# Fitting an antibody to a PaaI family thioesterase

The site on this Algiphilus PaaI family thioesterase poses a chemical problem: its strands and loops mix acids, arginines and small hydrophobic patches. An antibody Fv must cover that surface without bringing like charges together.

Target: MTDNPYQTMAQRFLEAIPHNQALGIALVDLQRGRARCRLPGKPALQGDPERGLYFPSVLLTLADAASGVAFVSALNEMVSVATLDLRIDYLRPVSVAEALVVDAHCYRCSGDVGFVQCDIHAEDAGAHAARVTASFMRRATRPGAAR

Starting Fv: VH: EVQLQESGPSLVKPSQTLSLTCSVTGDSGTGFVLSWIRKFPGNKLEYMGYIDDEDDTGYHPSLKSRISITRDTSKNQYYLQLNSVTTEDTATYYCASRYNKVWGAGTTVTVSS VL: DIVLTQSPATLSVTPGDSVSLSCRASQSVGKNLHWYQQKSHESPRLLIKYANELVSGIPSRFSGSGSGTDFTLSINSVETEDFGMYFCQQHTLSSSTFGGGTKLEIK

Predicted starting complex, target first:
């Protein structure tokens, strides 16, 4: 994760959002327009202590982060982006004992809008935990961005 | 706990189609993604491809013209077809979960006239 | 195609020795490098994921290191049950490939 020019941009984008840092979301692979993020499981992320299952909102946050990274990677420039729409279909619950892996793919850029599809899996079992579709808007280039 | 088991013929003639089945038991649900991997004589492993729960597939570029991975959701079975086999397709074939934590026992297929 | 080159091809050791196995990638795979053990007549067994994460249930004498293109699997104080084949695998968004393997055998 050190030689890809998109890696530095994507990592900075992911780190700029304090909520992503607080959860421990890590970028583990990156291609132009595609990102894989990973969230190691931990007890603080559970919504049901008796069953030990992730809060659904954790999956939503993971998907939004990975989708944003995939879009920024597709643009290949450091710009601000905003989520326009995000739909998540929760397919099955996952124990916080397993890490979550999300694969995001920006499959279309049209003007300033990117369209992203994500899949979230439980890492050990490979179970498909959620499917996400999202759209993002790029914002205007900030003054001084060339620096 | 997901358990995987391969089945199919042990001998296939050149130019024929190799057809294998992976049976999945345990908690596979509707979100399971399955991969096929083979090991050649000489201990070389090759990732062949995968199928997901929407029937999207990804195939190794060298196999793309002759491989097909499919599934039957009612039987919880996954299928590998490899067309026009040659002796170079002799291998042990495995099915495995998406991130390769769970593997089947493997089935050895010999391609010989 | 990302090529993984494992060295040495064969490593002969005495139980109790500490060893290191090398895997080199033809282009960066970040930390998407995983290590497997395969004993005769068994399926591959995942040992290390993401270069350095020990899989639950795997003995702590196994460890992994590296990122990008150069990776190492280390076995501290080899036990008789550790002899067999060791493979590295990259599993990136674009592809998945395996190395050619290292045979760990008793001297």
């Amino acid at each position: 994760m050190t030689d890809n020019p998109y890696q530095t941009m994507a990592q900075r984008f992911l780190e700029a959002i304090p909520h992503n840092q607080a959860l421990g979301i890590a970028l583990v692979d990156l291609q132009r327009g595609r990102a894989r993020c990973r969230l190691p499981g931990k007890p603080a992320l559970q919504g049901d202590p008796e069953r030990g299952l992730y809060f659904p909102s954790v999956l939503l946050t993971l998907a939004d982060a990975a989708s944003g990274v995939a879009f920024v990677s597709a643009l290949n420039e450091m710009v601000s982006v905003a989520t326009l729409d995000l739909r998540i279909d929760y397919l099955r619950p996952v124990s916080v004992a397993e890490a979550l892996v999300v694969d995001a793919h920006c499959y279309r850029c049209s003007g300033d809008v990117g369209f992203v599809q994500c899949d979230i899996h439980a890492e050990d079992a490979g179970a498909h935990a959620a499917r996400v579709t999202a759209s993002f808007m790029r914002r205007a280039t900030r003054p001084g961005a060339a620096r | 706990e997901v358990q995987l088991q391969e089945s199919g013929p042990s001998l296939v003639k050149p130019s024929q189609t190799l057809s294998l089945t992976c049976s999945v038991t345990g908690d596979s649900g509707t979100g399971f993604v399955l991969s096929w991997i083979r090991k050649f004589p000489g201990n070389k492993l090759e990732y062949m491809g995968y199928i997901d729960d929407e029937d999207d597939t990804g195939y190794h570029p060298s196999l793309k013209s002759r491989i097909s991975i499919t599934r039957d959701t009612s039987k919880n079975q996954y299928y590998l077809q490899l067309n026009s086999v040659t002796t170079e397709d002799t291998a042990t074939y495995y099915c495995a979960s998406r991130y390769n934590k769970v593997w089947g026992a493997g089935t050895t297929v010999t391609v010989s006239s | 195609d990302i090529v993984l080159t494992q060295s040495p091809a064969t490593l002969s050791v005495t139980p109790g020795d500490s060893v290191s196995l090398s895997c080199r990638a033809s282009q960066s795979v970040g930390k998407n490098l995983h290590w497997y053990q395969q004993k005769s007549h068994e399926s591959p067994r995942l040992l290390i994921k993401y270069a350095n994460e020990l899989v639950s249930g795997i003995p702590s004498r196994f460890s992994g290191s590296g990122s990008g293109t150069d990776f190492t699997l280390s076995i501290n104080s080899v036990e008789t049950e550790d002899f067999g084949m060791y493979f590295c695998q990259q599993h990136t968004l674009s592809s998945s490939t395996f190395g050619g393997g290292t045979k760990l055998e008793i001297k």

All structures and outcomes here are computed predictions, untested by experiment. Numbering runs sequentially along each chain. H: and L: mark the antibody's heavy and light chains, and unprefixed residues are the target's. Each candidate edits the current lead, initially the starting Fv.

## H:Y99A and L:T92S

Problem: Are H:Y99A and L:T92S predicted to improve or spoil binding?

Solution: They spoil it badly, leaving no reliable pose. H:Tyr99 rests on Val101, His121 and Glu123, and L:Thr92 on Asp29. Both edits shrink contacting side chains, so either could be responsible.

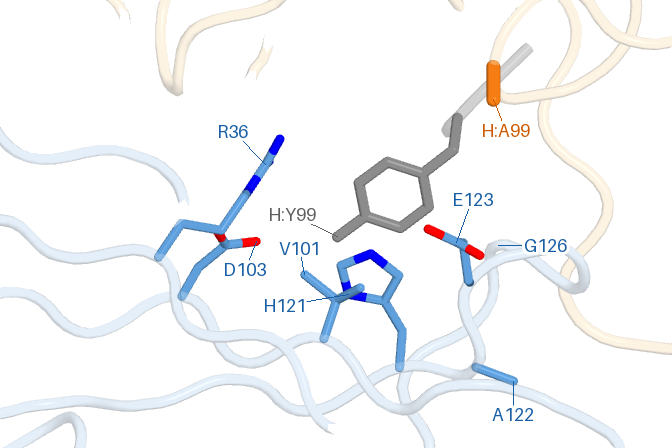
H:Y99A near Val101, His121 and Glu123, with the old side chain gray, the new orange and target residues blue. Here and below, any dashes link polar atoms that lie close in one sampled model; only those that persist from model to model count as bonds in the text.

## H:D53E, H:Y99T and L:G30D

Problem: Which should bind more tightly, this candidate or the current lead?

Solution: The lead, by far; the candidate's placement is uncertain. Lengthening H:Asp53 may disturb its hydrogen bond to His128, threonine lacks H:Tyr99's ring, and L:G30D adds charge at a position without steady contact.

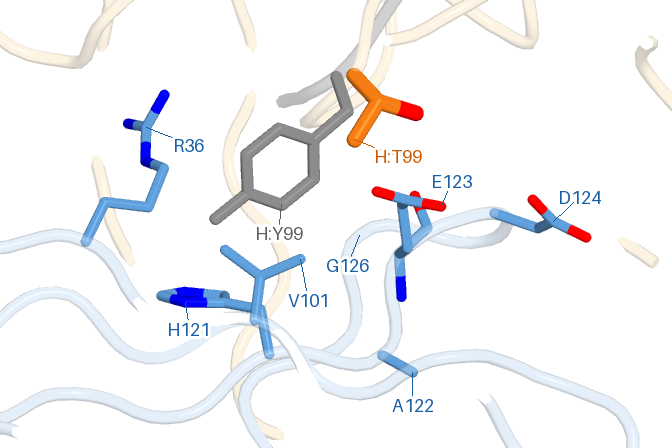
H:Y99T overlaid on the earlier pose, near Val101, His121 and Glu123.

## L:N32R

Problem: Would L:N32R hurt the predicted grip?

Solution: Yes, it weakens it, and the pose becomes doubtful. L:Asn32 hydrogen-bonds to Val28's backbone and lies against Asp29. Arginine is probably too long for this niche, despite the neighboring acid.

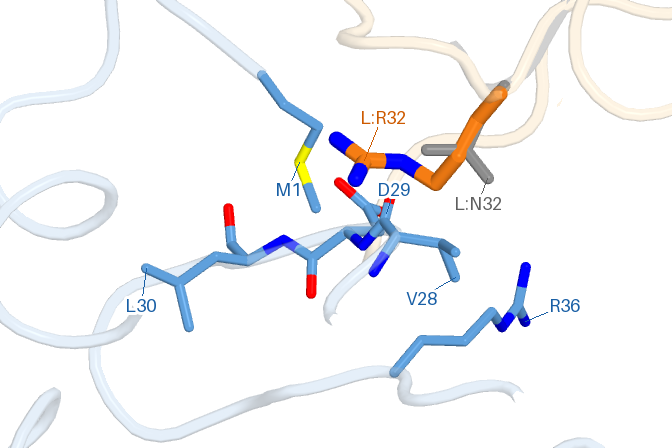
L:N32R overlaid on the earlier pose, near Val28, Asp29 and Arg36.

## H:T30D and H:R98N

Problem: Do H:T30D and H:R98N make the modelled antibody less sticky?

Solution: Yes, much less, with no dependable pose. H:Thr30 only grazes Arg92, while H:Arg98 contacts His121 and salt-bridges Asp103. Losing that bridge may outweigh relieving repulsion from Arg36, though neither edit is tested alone.

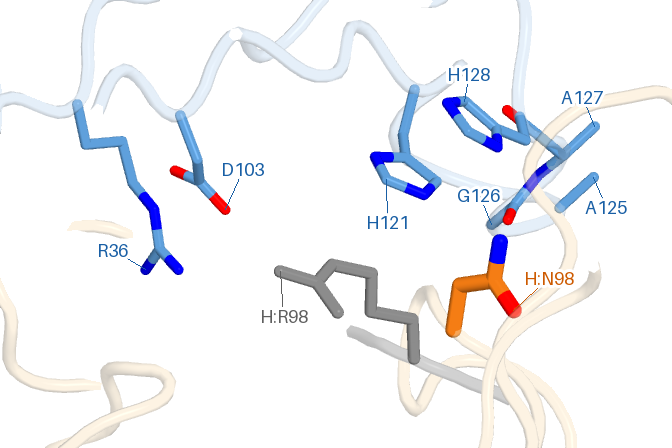
H:R98N overlaid on the earlier pose, near Arg36, Asp103 and His121.

## L:L93F

Problem: Is predicted binding stronger or weaker with L:L93F?

Solution: Stronger, and this becomes the current lead. Like leucine, phenylalanine lies against Asp29, Gln31, Arg34, Ala35 and Arg36, keeping a backbone hydrogen bond to Asp29. It gains Leu30 and gives up Asp103, while L:His91 loses its backbone bond to Arg36. The flat ring probably covers these strands better.

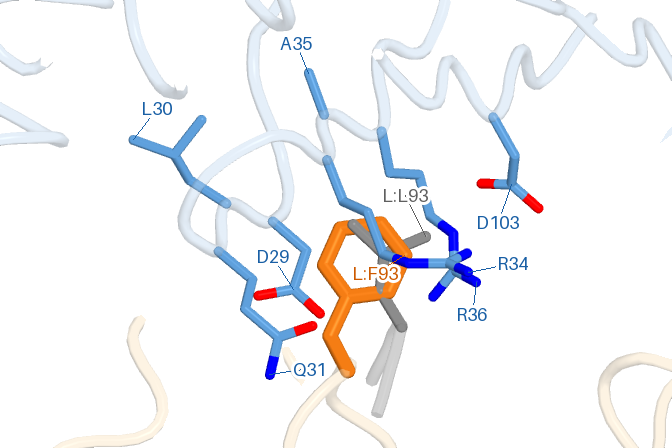
L:L93F among Asp29, Leu30, Gln31, Arg34 and Arg36.

## L:G30V

Problem: Does L:G30V tend to improve or spoil modelled binding?

Solution: Seemingly neither, so the lead stays. Valine reaches Gln7 and Val28, where glycine makes no steady contact. The pose shifts and L:Ser28 bonds to Gln7, but H:Asp53's salt bridge to Arg131 and L:Asn32's bond to Val28 disappear, perhaps cancelling the gains.

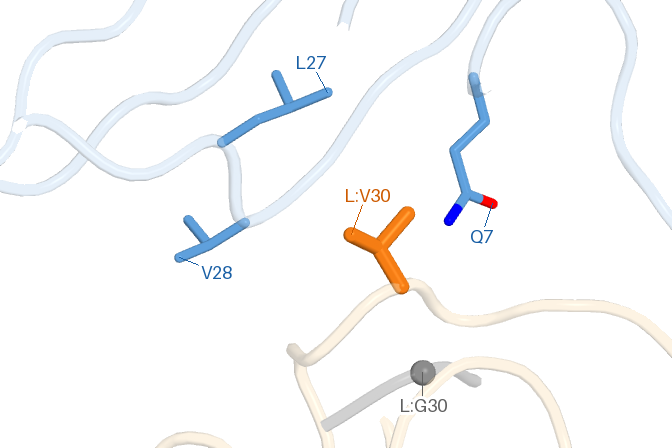
L:G30V beside Gln7, Leu27 and Val28.

## H:D53T and L:F93T

Problem: Which is expected to bind more tightly, this pair or the lead?

Solution: The lead, by a wide margin; the candidate finds no convincing position. Threonine cannot replace H:Asp53's charge opposite Arg131 or L:Phe93's broad ring. Either loss could matter.

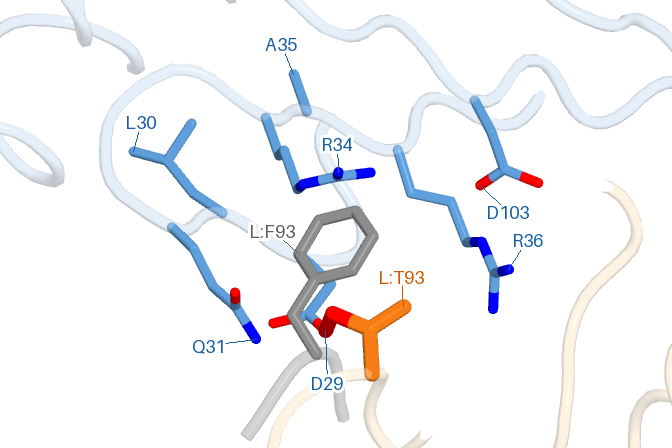
L:F93T near Asp29, Gln31, Arg34 and Arg36.

## H:G31Q and L:F93V

Problem: Would H:G31Q with L:F93V hurt the computed grip?

Solution: Yes, severely, and the pose is unreliable. H:Gly31 skims His121 and the Gly126–His128 loop, where glutamine may not fit. Valine stays hydrophobic but probably covers less than L:Phe93.

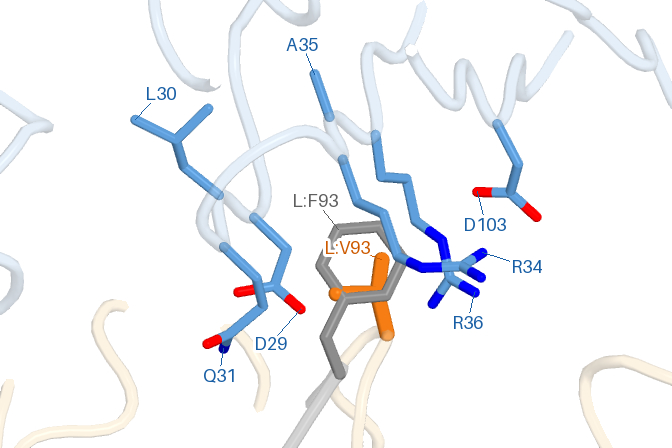
L:F93V near Asp29, Gln31, Arg34 and Arg36.

## H:E54R, H:Y99F and L:F93P

Problem: Is this candidate predicted to be less sticky?

Solution: Yes, far less, without a trustworthy pose. H:E54R turns a salt bridge with Arg131 into likely repulsion, and H:Y99F removes a hydroxyl near Glu123. Proline replaces L:Phe93's aromatic ring and constrains a backbone that bonds to Asp29. Their effects cannot be separated.

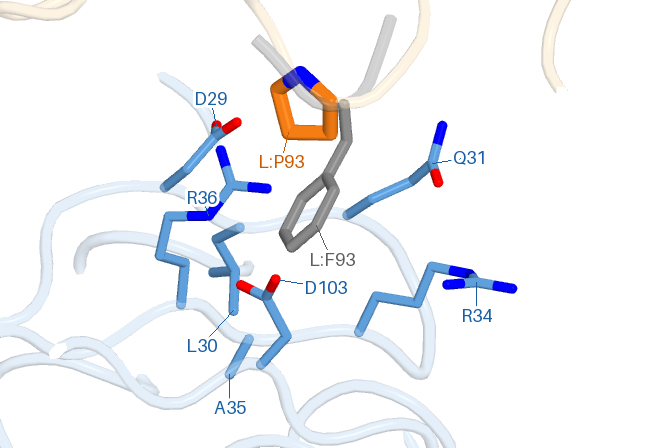
L:F93P overlaid on the earlier pose, near Asp29, Arg34 and Arg36.

## L:F93W and L:S94D

Problem: Should L:F93W with L:S94D bind more strongly or more weakly?

Solution: Much more weakly, in no well-defined pose. Tryptophan may overfill L:Phe93's place. Alternatively, charging L:Ser94, which just brushes Gln31, may be unfavorable with Asp29 nearby.

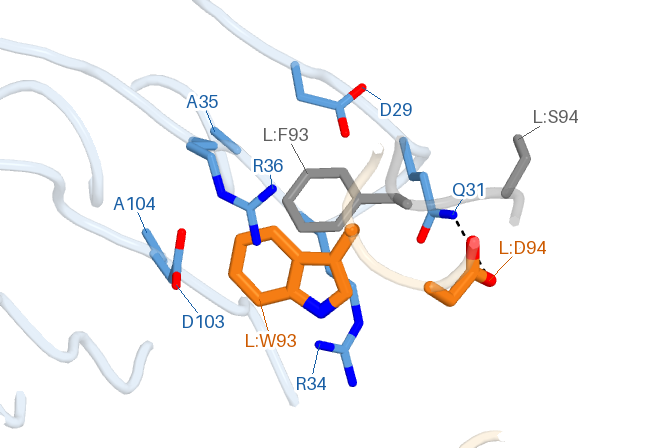
L:F93W and L:S94D near Asp29, Gln31, Arg34 and Arg36.

## H:S28I, H:G31S and L:S28F

Problem: Do these edits improve or spoil predicted binding?

Solution: They spoil it greatly, leaving the placement unresolved. All enlarge small residues that lightly touch the target: H:Ser28 at Ala127, H:Gly31 along the same loop, and L:Ser28 at Thr2. Crowding is possible, but such faint contacts explain little.

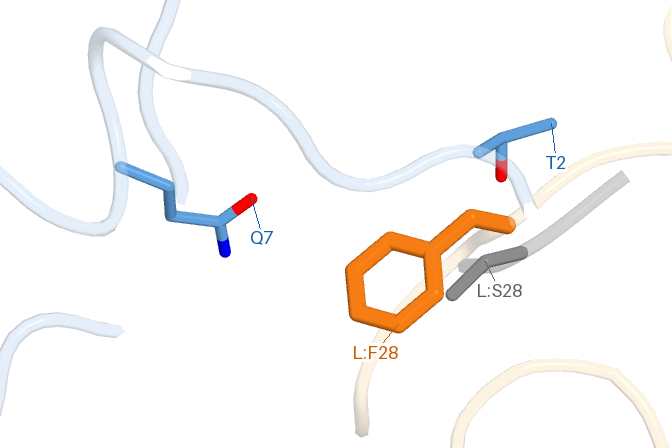
L:S28F overlaid on the earlier pose, near Thr2 and Gln7.

## H:Y99E

Problem: Which binds more tightly in the model, H:Y99E or the lead?

Solution: The lead does. Glutamate gains a hydrogen bond to His121 but loses tyrosine's contact with Val101 and Glu123, and H:Glu54 no longer rests against Arg131. An acid probably suits this partly hydrophobic, partly acidic patch poorly.

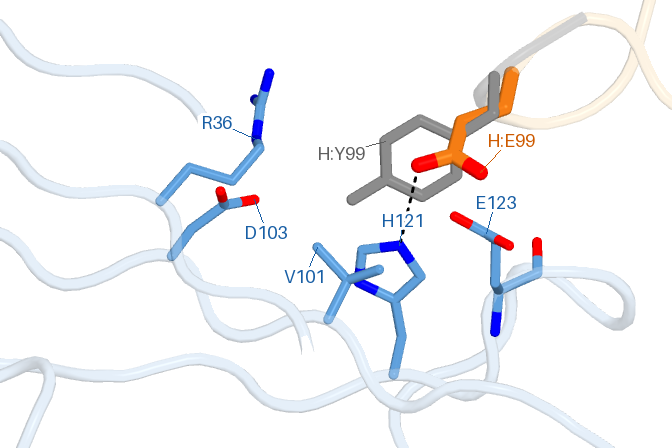
H:Y99E near Val101, Asp103, His121 and Glu123.

## H:L34V, L:G30V and L:H91D

Problem: Would these edits hurt the predicted grip?

Solution: No, they improve it, and all enter the current lead. L:Val30 now meets Gln7 and the Leu27–Leu30 stretch. L:Asp91 makes a backbone hydrogen bond to Arg36, which histidine only brushes. Neither residue at H:34 has steady target contact.

The pose shifts: H:Asn100 bonds to Asp124's backbone, while H:Arg98 leaves His121. Since L:G30V alone makes little difference, the gain apparently needs one or both companions.

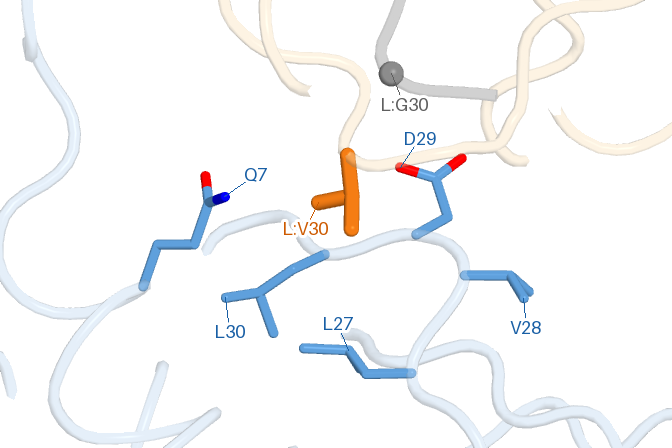
L:G30V against Gln7, Leu27, Val28, Asp29 and Leu30.

## L:K31D, L:N32H and L:Y50F

Problem: Is this candidate expected to be less sticky?

Solution: Yes, drastically, with no credible pose. L:Lys31 and L:Asn32 make backbone hydrogen bonds with Val28, and L:Asn32 also bonds to Asp29. A new acid and a bulkier histidine could disrupt this pairing. L:Tyr50, against Val28 and Arg38, also loses its hydroxyl, so the cause remains open.

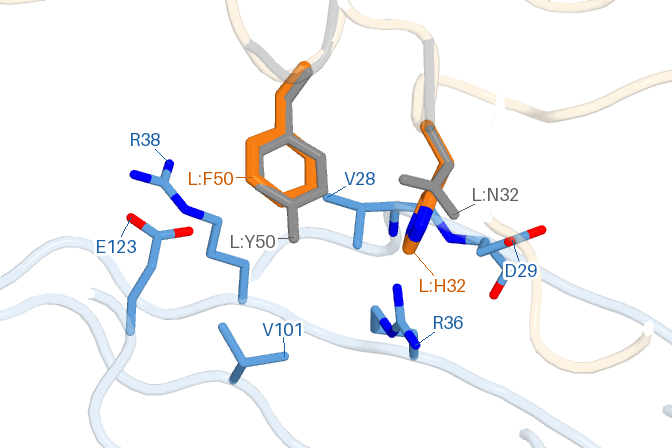
L:Y50F and L:N32H overlaid on the earlier pose, near Val28, Asp29 and Arg38.

## L:E53L and L:V55L

Problem: Is modelled binding stronger or weaker with L:E53L and L:V55L?

Solution: Stronger, and both are kept. L:Leu53 trades glutamate's salt bridge for packing against Arg38, while L:55 stays out of steady contact. H:Tyr99 gains a hydrogen bond to His128, and L:Tyr50 bonds to Arg36 as L:Asp91 lets go. H:Arg98 is no longer close to Arg36's like charge. These rearrangements may contribute, but neither edit can be credited alone.

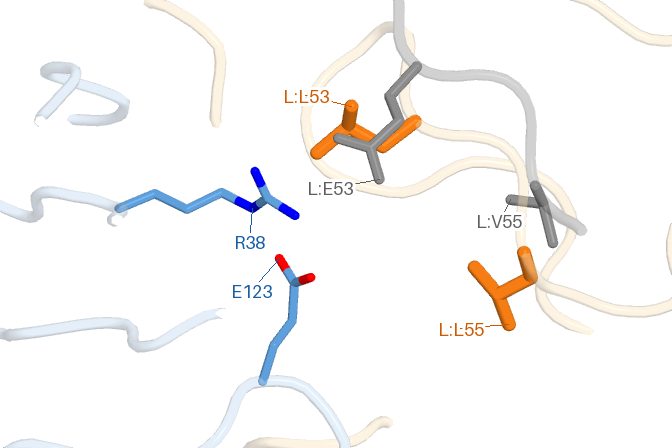
L:E53L and L:V55L, shown with Arg38 and Glu123.

## What the target wants

The best design carries H:L34V, L:G30V, L:E53L, L:V55L, L:H91D and L:L93F. It is predicted to bind far better than the start, with a confidently modelled interface.

Final Fv: VH: EVQLQESGPSLVKPSQTLSLTCSVTGDSGTGFVVSWIRKFPGNKLEYMGYIDDEDDTGYHPSLKSRISITRDTSKNQYYLQLNSVTTEDTATYYCASRYNKVWGAGTTVTVSS VL: DIVLTQSPATLSVTPGDSVSLSCRASQSVVKNLHWYQQKSHESPRLLIKYANLLLSGIPSRFSGSGSGTDFTLSINSVETEDFGMYFCQQDTFSSSTFGGGTKLEIK

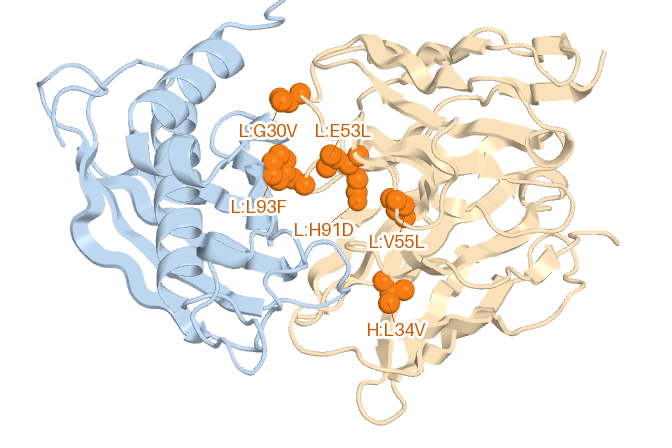
The final complex, with the target pale blue, the antibody pale orange and changed side chains as orange spheres.

The predictions favor phenylalanine at L:93 across Asp29, Gln31 and Arg34–Arg36, a compact asparagine at L:32 beside Val28 and Asp29, and tyrosine at H:99 against His121 and His128. In combination with other edits, they also favor hydrophobic residues at L:30 by Val28 and L:53 on Arg38. The final interface retains L:Tyr50 against Arg36, an acid at H:54 facing Arg131, and a base at L:49 facing Glu123 and Asp124.

They disfavor arginine at L:32 and glutamate at H:99. Less certainly, because the evidence comes from combined edits, they argue against shrinking H:99, enlarging H:Gly31, reversing H:54's charge, and placing small residues or tryptophan at L:93.